User: The target is a GAF domain-containing protein from Bacillales.

Target sequence: MKNQPIYNYQREMDKLRTRFHFDFVSMALVQPAEDRFVLTWQYASGNINERYKRIVLHSGKGIAGMVFKTGKPMLIPNVNADIESRDLYNYPIIVAEQLKSLGAIPLWEGTRVMGVLLVGYRKENMLDHKAFASFQEGIGTEFGAFYAKEVSRP

Starting minibinder: SRELPLEVTDKLLSYWEKNYSPEVVERYFAAFNGAGAEIYDILEALLKDPNPTREEIREWIDRLVKAGEVSREDAREILDDIIRVVRENQ

Computed backbone of the complex, before any changes:
Amino acid sequence: MKNQPIYNYQREMDKLRTRFHFDFVSMALVQPAEDRFVLTWQYASGNINERYKRIVLHSGKGIAGMVFKTGKPMLIPNVNADIESRDLYNYPIIVAEQLKSLGAIPLWEGTRVMGVLLVGYRKENMLDHKAFASFQEGIGTEFGAFYAKEVSRP
Amino acid sequence: SRELPLEVTDKLLSYWEKNYSPEVVERYFAAFNGAGAEIYDILEALLKDPNPTREEIREWIDRLVKAGEVSREDAREILDDIIRVVRENQ
Repeated sequence: MKNQPIYNYQREMDKLRTRFHFDFVSMALVQPAEDRFVLTWQYASGNINERYKRIVLHSGKGIAGMVFKTGKPMLIPNVNADIESRDLYNYPIIVAEQLKSLGAIPLWEGTRVMGVLLVGYRKENMLDHKAFASFQEGIGTEFGAFYAKEVSRP
Repeated sequence: SRELPLEVTDKLLSYWEKNYSPEVVERYFAAFNGAGAEIYDILEALLKDPNPTREEIREWIDRLVKAGEVSREDAREILDDIIRVVRENQ
């Protein structure tokens, strides 16, 4: 049996938010539910209310569901320009936290996506491609018990 | 502009948080998160004309039941709350 260090993800969310000056940081985790997996936002820093706690996402639904399904990062530099108003309501975390630019990365356990880390701003274009790349480099390869990058195949 | 629908949305969610038990709030938020696009369509229509026809009300309740996975009684209350918040914002 592997020894696993105990991680304080709330503290890590707070540190990440301060380090990169994000308005909002949150971590979704894969949870078992009846006949499939769901994702729920388990940790948040800079949240403006408690609404994120009520969001339940299946594979391919919402930001976390899309990242879980694809295993690929997602970046929306300008919510107002990049998402039509009706489609915005397909992204409950954006509506709940009033995000205007955001990015999300998969968190890996082995070869499986088991979580999603979301970071964002309440101003447009604060998280552009350069800023998102810098964030991904700055966070490195590990985040708590997870890998923040997929391990390359030989 | 998308600002007005989002402002009214926040007022709707705040109204639920203030006026219902935690169990009801949990159900109505689950409906909102599942039927967000339908609620957006209702908001857009009501913001243009806050006096829906009987047929519009029936159609919207049907859509909320299906997409929000709620009872017709809950869908009715959700719709009444949307109408209330839209009218109060005018």

Reply: Every structure and binding outcome here is a computer prediction, not a measurement.

User: Binder Leu13 rests against target Arg51, and binder Phe29 against target Arg51 and Arg54. Up, down, or flat: how does L13Q+F29R affect predicted binding?

Reply: Far down, so the starting design remains the incumbent. No reliable binding mode is predicted. An arginine facing two target arginines probably brings repulsion, though losing the leucine may also matter.

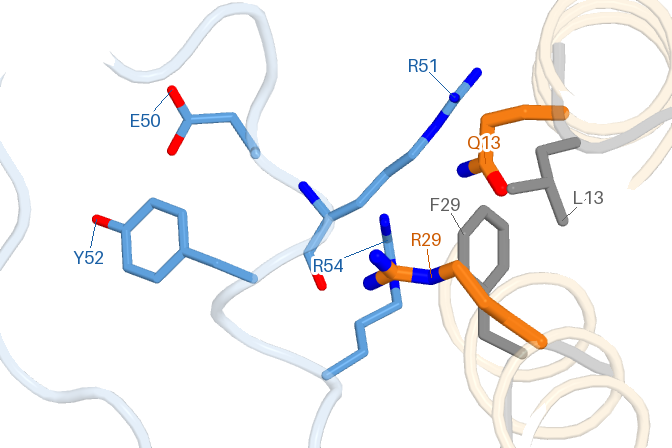
F29R and L13Q on the earlier pose near target Arg51 and Arg54, with old side chains gray, new ones orange and target residues blue. Dashes in these pictures mark polar contacts in a single prediction; the text counts only contacts that most of the models share.

User: F29W+R63K changes that same phenylalanine, plus binder Arg63, which lies near the like-charged target Arg86. What consequence does it have for binding?

Reply: Predicted binding becomes much weaker. Binder Trp29 contacts target Arg54 and Val56 and hydrogen-bonds to the former's backbone, while binder Lys63 has no lasting partner. The binder shifts, trading several helix 1 contacts for others, perhaps to accommodate the larger ring.

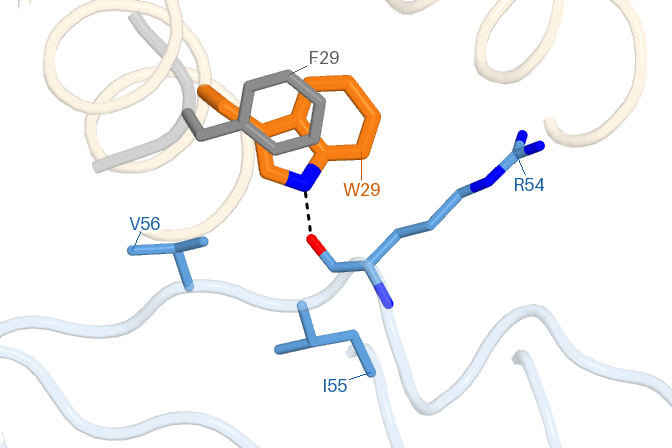
F29W near target Arg54 and Val56, with the old binder overlaid on the new pose.

User: Binder Glu17 forms salt bridges with target Arg51 and Arg54, and binder Asn33 touches target Pro92. With E17W+N33V, would the complex be more or less stable?

Reply: Far less stable in the prediction, with no dependable docking. Tryptophan cannot replace those salt bridges, a plausible cause, although the two mutations are not separated here.

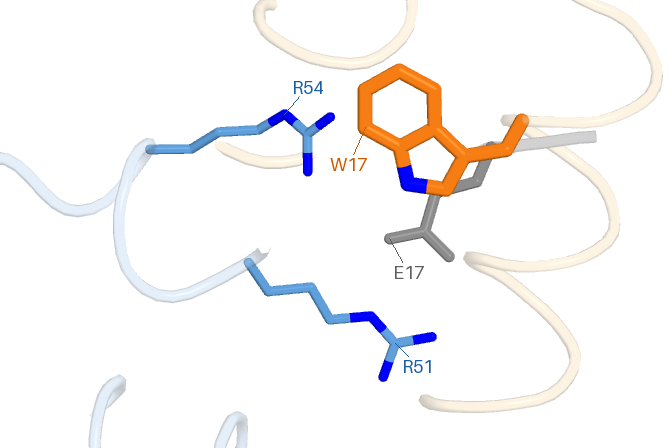
E17W on the earlier pose, beside target Arg51 and Arg54.

User: Ala37 in binder helix 3 touches target Arg86, with binder Arg63 nearby. Is A37K+R63D tolerated without loss of affinity?

Reply: No, predicted affinity falls. Binder Lys37 gains a salt bridge to target Asp87 but lies against target Arg86, where repulsion may outweigh that gain. Binder Asp63 makes no consistent contact.

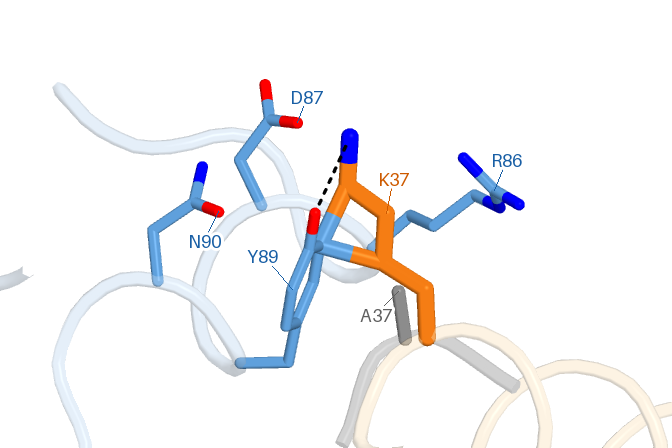
A37K beside target Arg86 and Asp87.

User: The binder's Leu6 sits against target Leu88 and Tyr89, its Leu13 meets target Arg51, and its Leu43 grazes target Tyr89. Does L6E+L13Q+L43M cost us anything?

Reply: Yes, much of the predicted binding is lost, and the binder's placement becomes uncertain. Putting a charge into the hydrophobic contact at position 6 is a likely problem, but all three mutations could contribute.

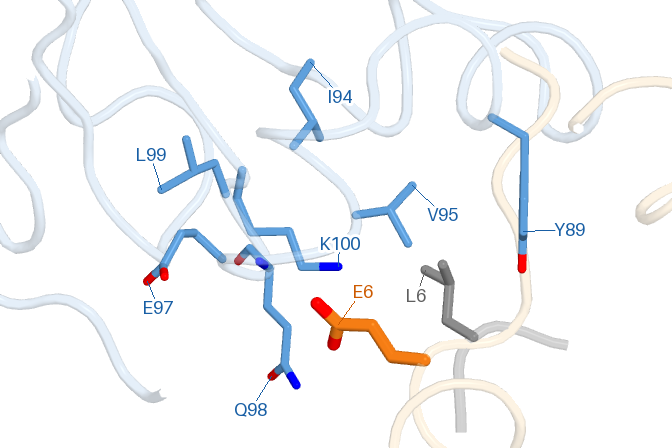
L6E on the earlier pose, near target Tyr89 and Val95.

User: The backbone of binder Pro5 hydrogen-bonds to target Tyr89. Claim: P5W is predicted to bind better than the incumbent. Agree or disagree?

Reply: Disagree; it is predicted to bind worse. The tryptophan only brushes target Ser85 and Tyr89. Binder Leu6 loses its packing with target Tyr89, as do binder Ala37 and Asp41 with target Arg86, suggesting that the bulk disturbs the fit.

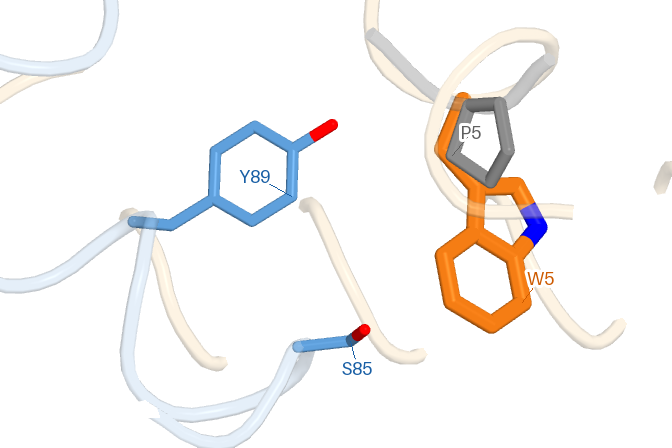
P5W near target Ser85 and Tyr89.

User: E17G removes the binder side chain bridging target Arg51 and Arg54. Does binding go up, go down, or stay flat?

Reply: Predicted binding goes sharply down, and no convincing complex emerges. Glycine gives up the negative charge and may also loosen helix 1.

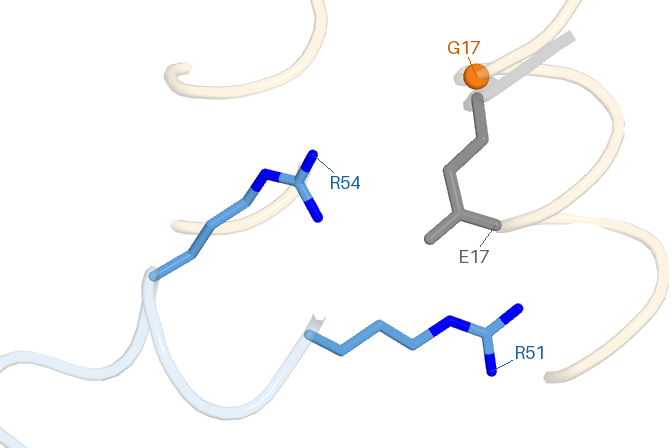
E17G on the earlier pose, facing target Arg51 and Arg54.

User: E17Y puts tyrosine in place of that same bridging glutamate. What does this do to binding?

Reply: Computed binding becomes far weaker, again without a trustworthy arrangement. Since both tiny and large neutral replacements fail, the missing charge is the likeliest explanation.

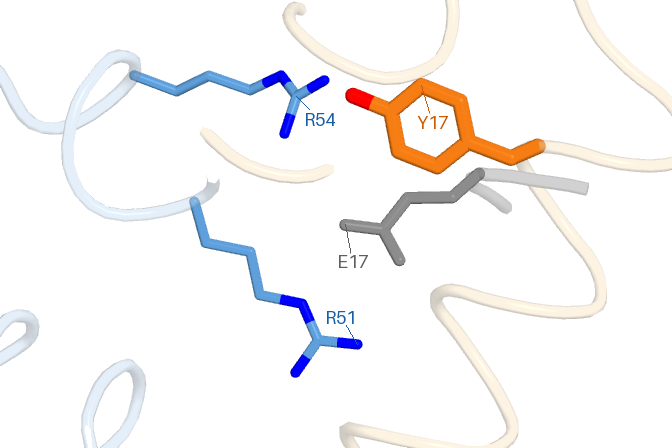
E17Y on the earlier pose, next to target Arg51 and Arg54.

User: Binder Glu3 skims target Lys100, and binder Asp10 forms a salt bridge with target Arg51. Would E3G+D10Q make the complex more or less stable?

Reply: Much less stable, by prediction, and the new contacts cannot be placed reliably. Neutral glutamine cannot keep the salt bridge, while glycine may weaken the start of the helix. Either could be responsible.

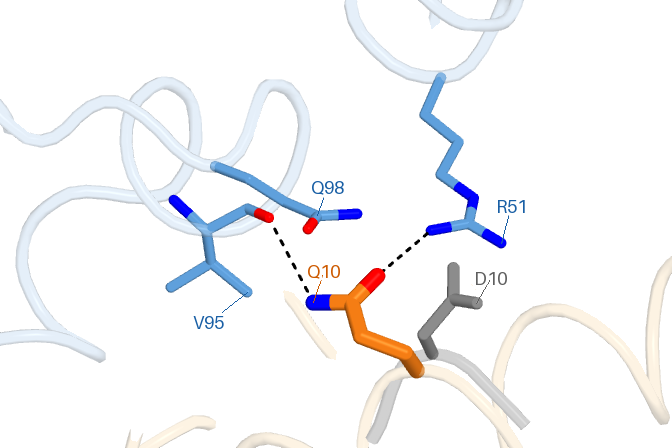
D10Q near target Arg51, Val95 and Gln98.

User: In binder helix 2, Pro22 has no regular partner and Glu26 hardly reaches target Arg54. Is P22E+E26D tolerated without loss of affinity?

Reply: Yes, and predicted affinity even improves, making this the incumbent. Both new residues form salt bridges with target Arg54, while binder Glu17 gives up its own bridge to it. Supplying that arginine with acids from helix 2 probably helps, though neither mutation can be credited alone.

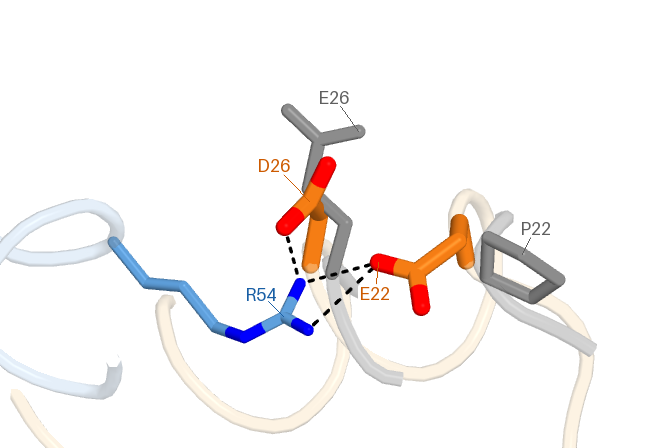
P22E and E26D around target Arg54.

User: P5T replaces the binder proline whose backbone bonds to target Tyr89. Is there any cost in binding?

Reply: No, it gains predicted binding and joins the incumbent. Binder Thr5 keeps the same backbone hydrogen bond, so the contacts do not explain the gain.

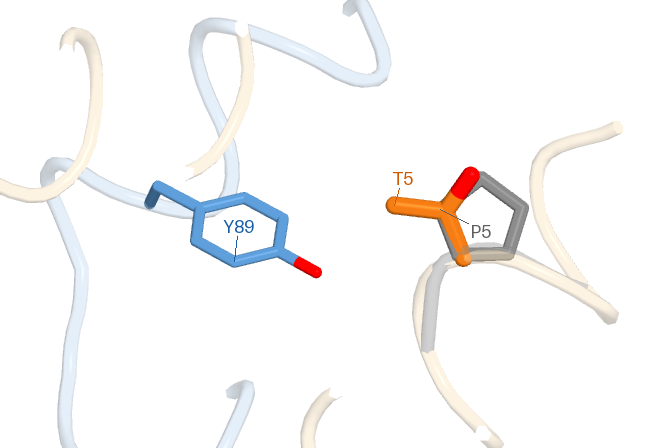
P5T beside target Tyr89.

User: Binder Thr9 both touches and hydrogen-bonds to target Tyr89. Claim: T9I beats the incumbent in predicted binding. Agree or disagree?

Reply: Disagree; modelled binding is worse. Isoleucine preserves the packing but has no hydroxyl for the hydrogen bond, which suggests that this polar contact matters.

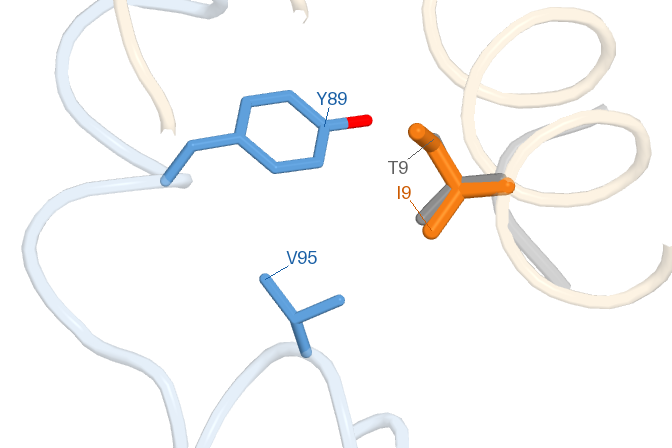
T9I near target Tyr89 and Val95.

User: Binder Glu22 and Asp41 form salt bridges with target Arg54 and Arg86 respectively, and Gly36, in a binder loop, grazes target Tyr89. Up, down, or flat for E22R+G36Q+D41S?

Reply: Steeply down in predicted binding, with no credible docked structure. Removing two acids and adding a positive charge near target Arg54 probably spoils the charge match. The loop mutation's share is unknown.

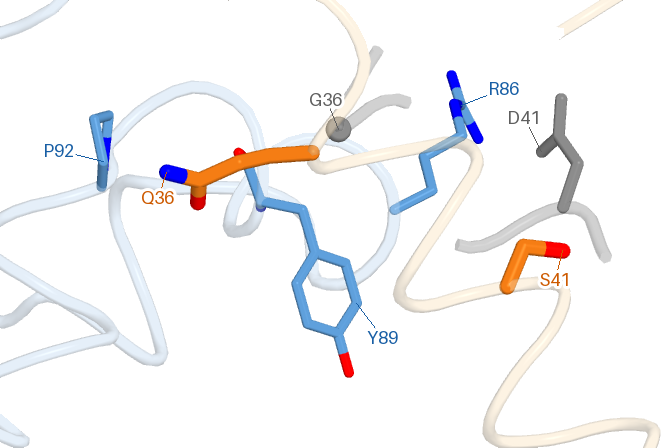
G36Q and D41S near target Arg86, Tyr89 and Pro92.

User: Binder Tyr40 lies across target Ser85, Arg86 and Tyr89, while binder Glu22 pairs with target Arg54. What follows from E22Q+Y40M?

Reply: Binding is expected to become much weaker. Binder Gln22 scarcely reaches target Arg54. The methionine keeps the other two contacts but misses target Arg86, and binder Ala37 and Asp41 also stop packing there. Both arginine sites seem to suffer.

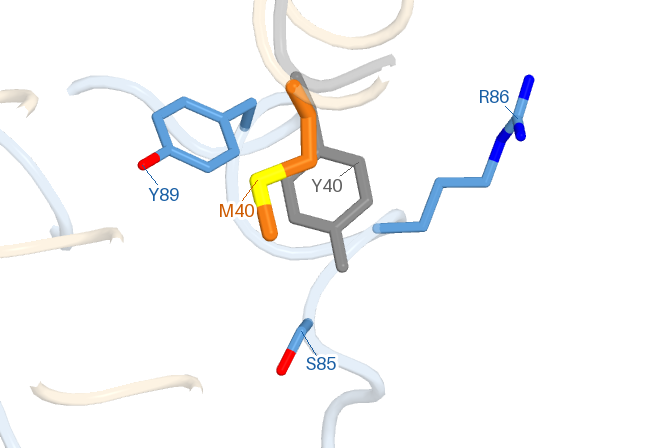
Y40M beside target Ser85, Arg86 and Tyr89.

User: Binder Asp26 pairs with target Arg54, and binder Asn33 and Ala37 touch target Pro92 and Arg86 respectively. With D26R+N33D+A37S, is the complex more or less stable?

Reply: Less stable, as modelled. Binder Arg26 only skims target Lys53 and Arg54. The other two positions keep their packing, binder Ser37 adds a hydrogen bond to target Asn90, and binder Glu17 regains its bridge to target Arg54. These gains apparently cannot offset the charge reversal.

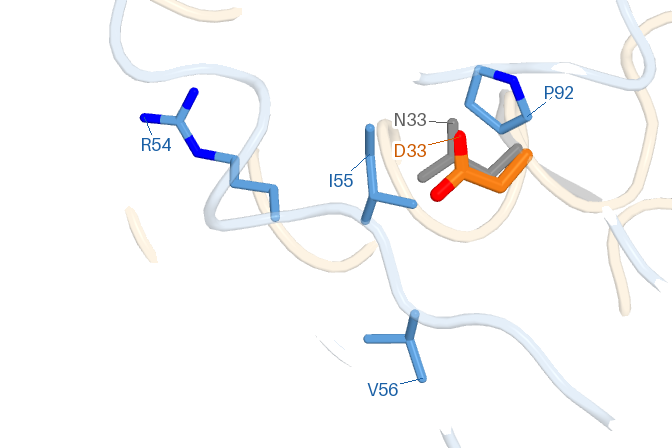
N33D near target Arg54, Val56 and Pro92.

User: Binder Arg2 touches target Asn80 and hydrogen-bonds to target Ser85 and the backbone of target Ile83; binder Glu22 bridges to target Arg54. Is R2Y+E22M tolerated?

Reply: No, predicted affinity drops greatly. Binder Tyr2 nestles among target Val79, Asn80, Leu88 and Lys100 and bonds to the target's Leu99 backbone, while binder Glu3 pairs with target Lys100. But the methionine merely brushes target Arg54, and binder Leu6 and Val25 lose packing with target Tyr89 and Arg54 respectively. The new contacts seem worth less than those they replace.

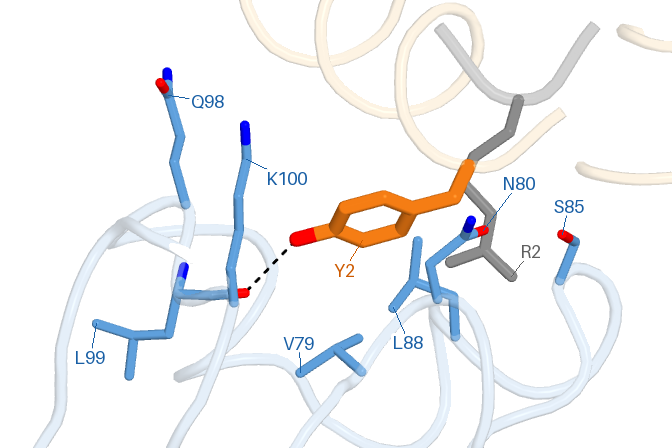
R2Y among target Val79, Asn80, Leu88, Leu99 and Lys100.

User: Binder Leu13 touches target Arg51, binder Phe29 touches target Arg51 and Arg54, and binder Val70 has no stable contact. Does L13Y+F29E+V70A cost any binding?

Reply: No, it gains predicted binding and becomes the incumbent. Binder Tyr13 still rests on target Arg51, and binder Glu29 both packs against target Arg54 and forms a salt bridge with it. Binder Thr5 and Leu6 gain packing with target Tyr89 and Val95 respectively, and binder Asn33 bonds to the target's Arg54 backbone. The added charge pair plausibly helps, but no variant isolates it.

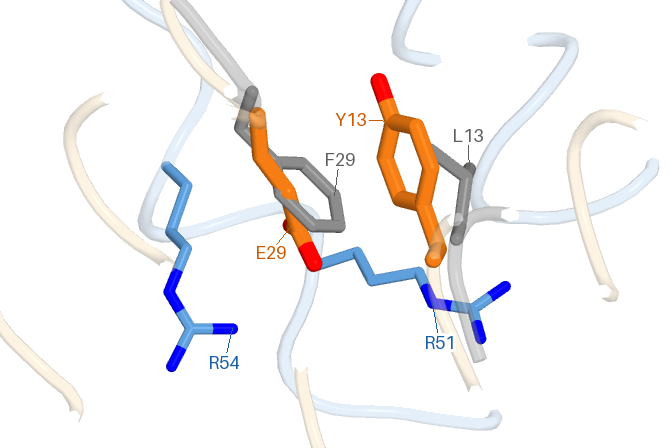
F29E and L13Y beside target Arg51 and Arg54.

User: Binder Val25 touches target Arg54, and binder Asp41 lies against target Arg86 in a salt bridge. Claim: V25I+D41S is predicted to outdo the incumbent. Agree or disagree?

Reply: Disagree; computed binding is far worse. Binder Ile25 keeps its contact, but binder Ser41 has no steady partner. Binder Ser14 and Glu17 also lose their bonds to target Arg51, and binder Thr5 its packing with target Tyr89. Losing the acid is the likelier cause, though D41S never appears alone.

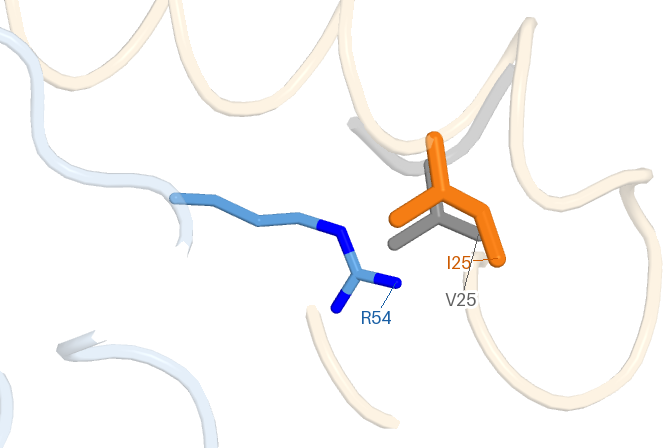
V25I beside target Arg54.

User: Which design is best overall?

Reply: The one carrying P5T+L13Y+P22E+E26D+F29E+V70A, which is predicted to bind far better than the start, with a confidently modelled interface.

Its sequence: SRELTLEVTDKLYSYWEKNYSEEVVDRYEAAFNGAGAEIYDILEALLKDPNPTREEIREWIDRLVKAGEASREDAREILDDIIRVVRENQ

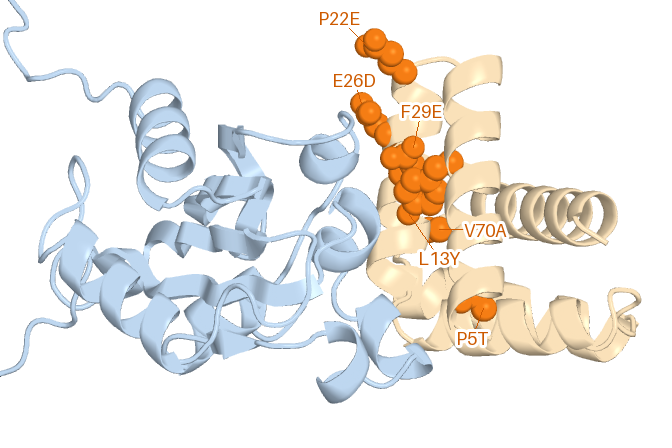
The final complex, with the target pale blue, the binder pale orange and side chains that differ from the start as orange spheres.

User: What does this target want from a binder?

Reply: The predictions favor acids facing its arginines: binder Asp10 and Glu17 for target Arg51, binder Asp26 and Glu29 for target Arg54, and binder Asp41 for target Arg86. Binder Glu22 also seems worth keeping, although its bridge is absent from the final model.

Around target Tyr89, they favor hydrophobic and aromatic packing from binder Leu6, Phe32 and Tyr40, with threonines at binder positions 5 and 9 providing contact and hydrogen bonds. Binder Arg2 adds hydrogen bonds nearby.

They disfavor removing the binder's charge at 17, losing its hydroxyl at 9, or placing tryptophan at 5. Less certainly, since those mutations come in combinations, they also argue against a charge at 6, extra bulk at 29, and positive side chains facing the target's arginines.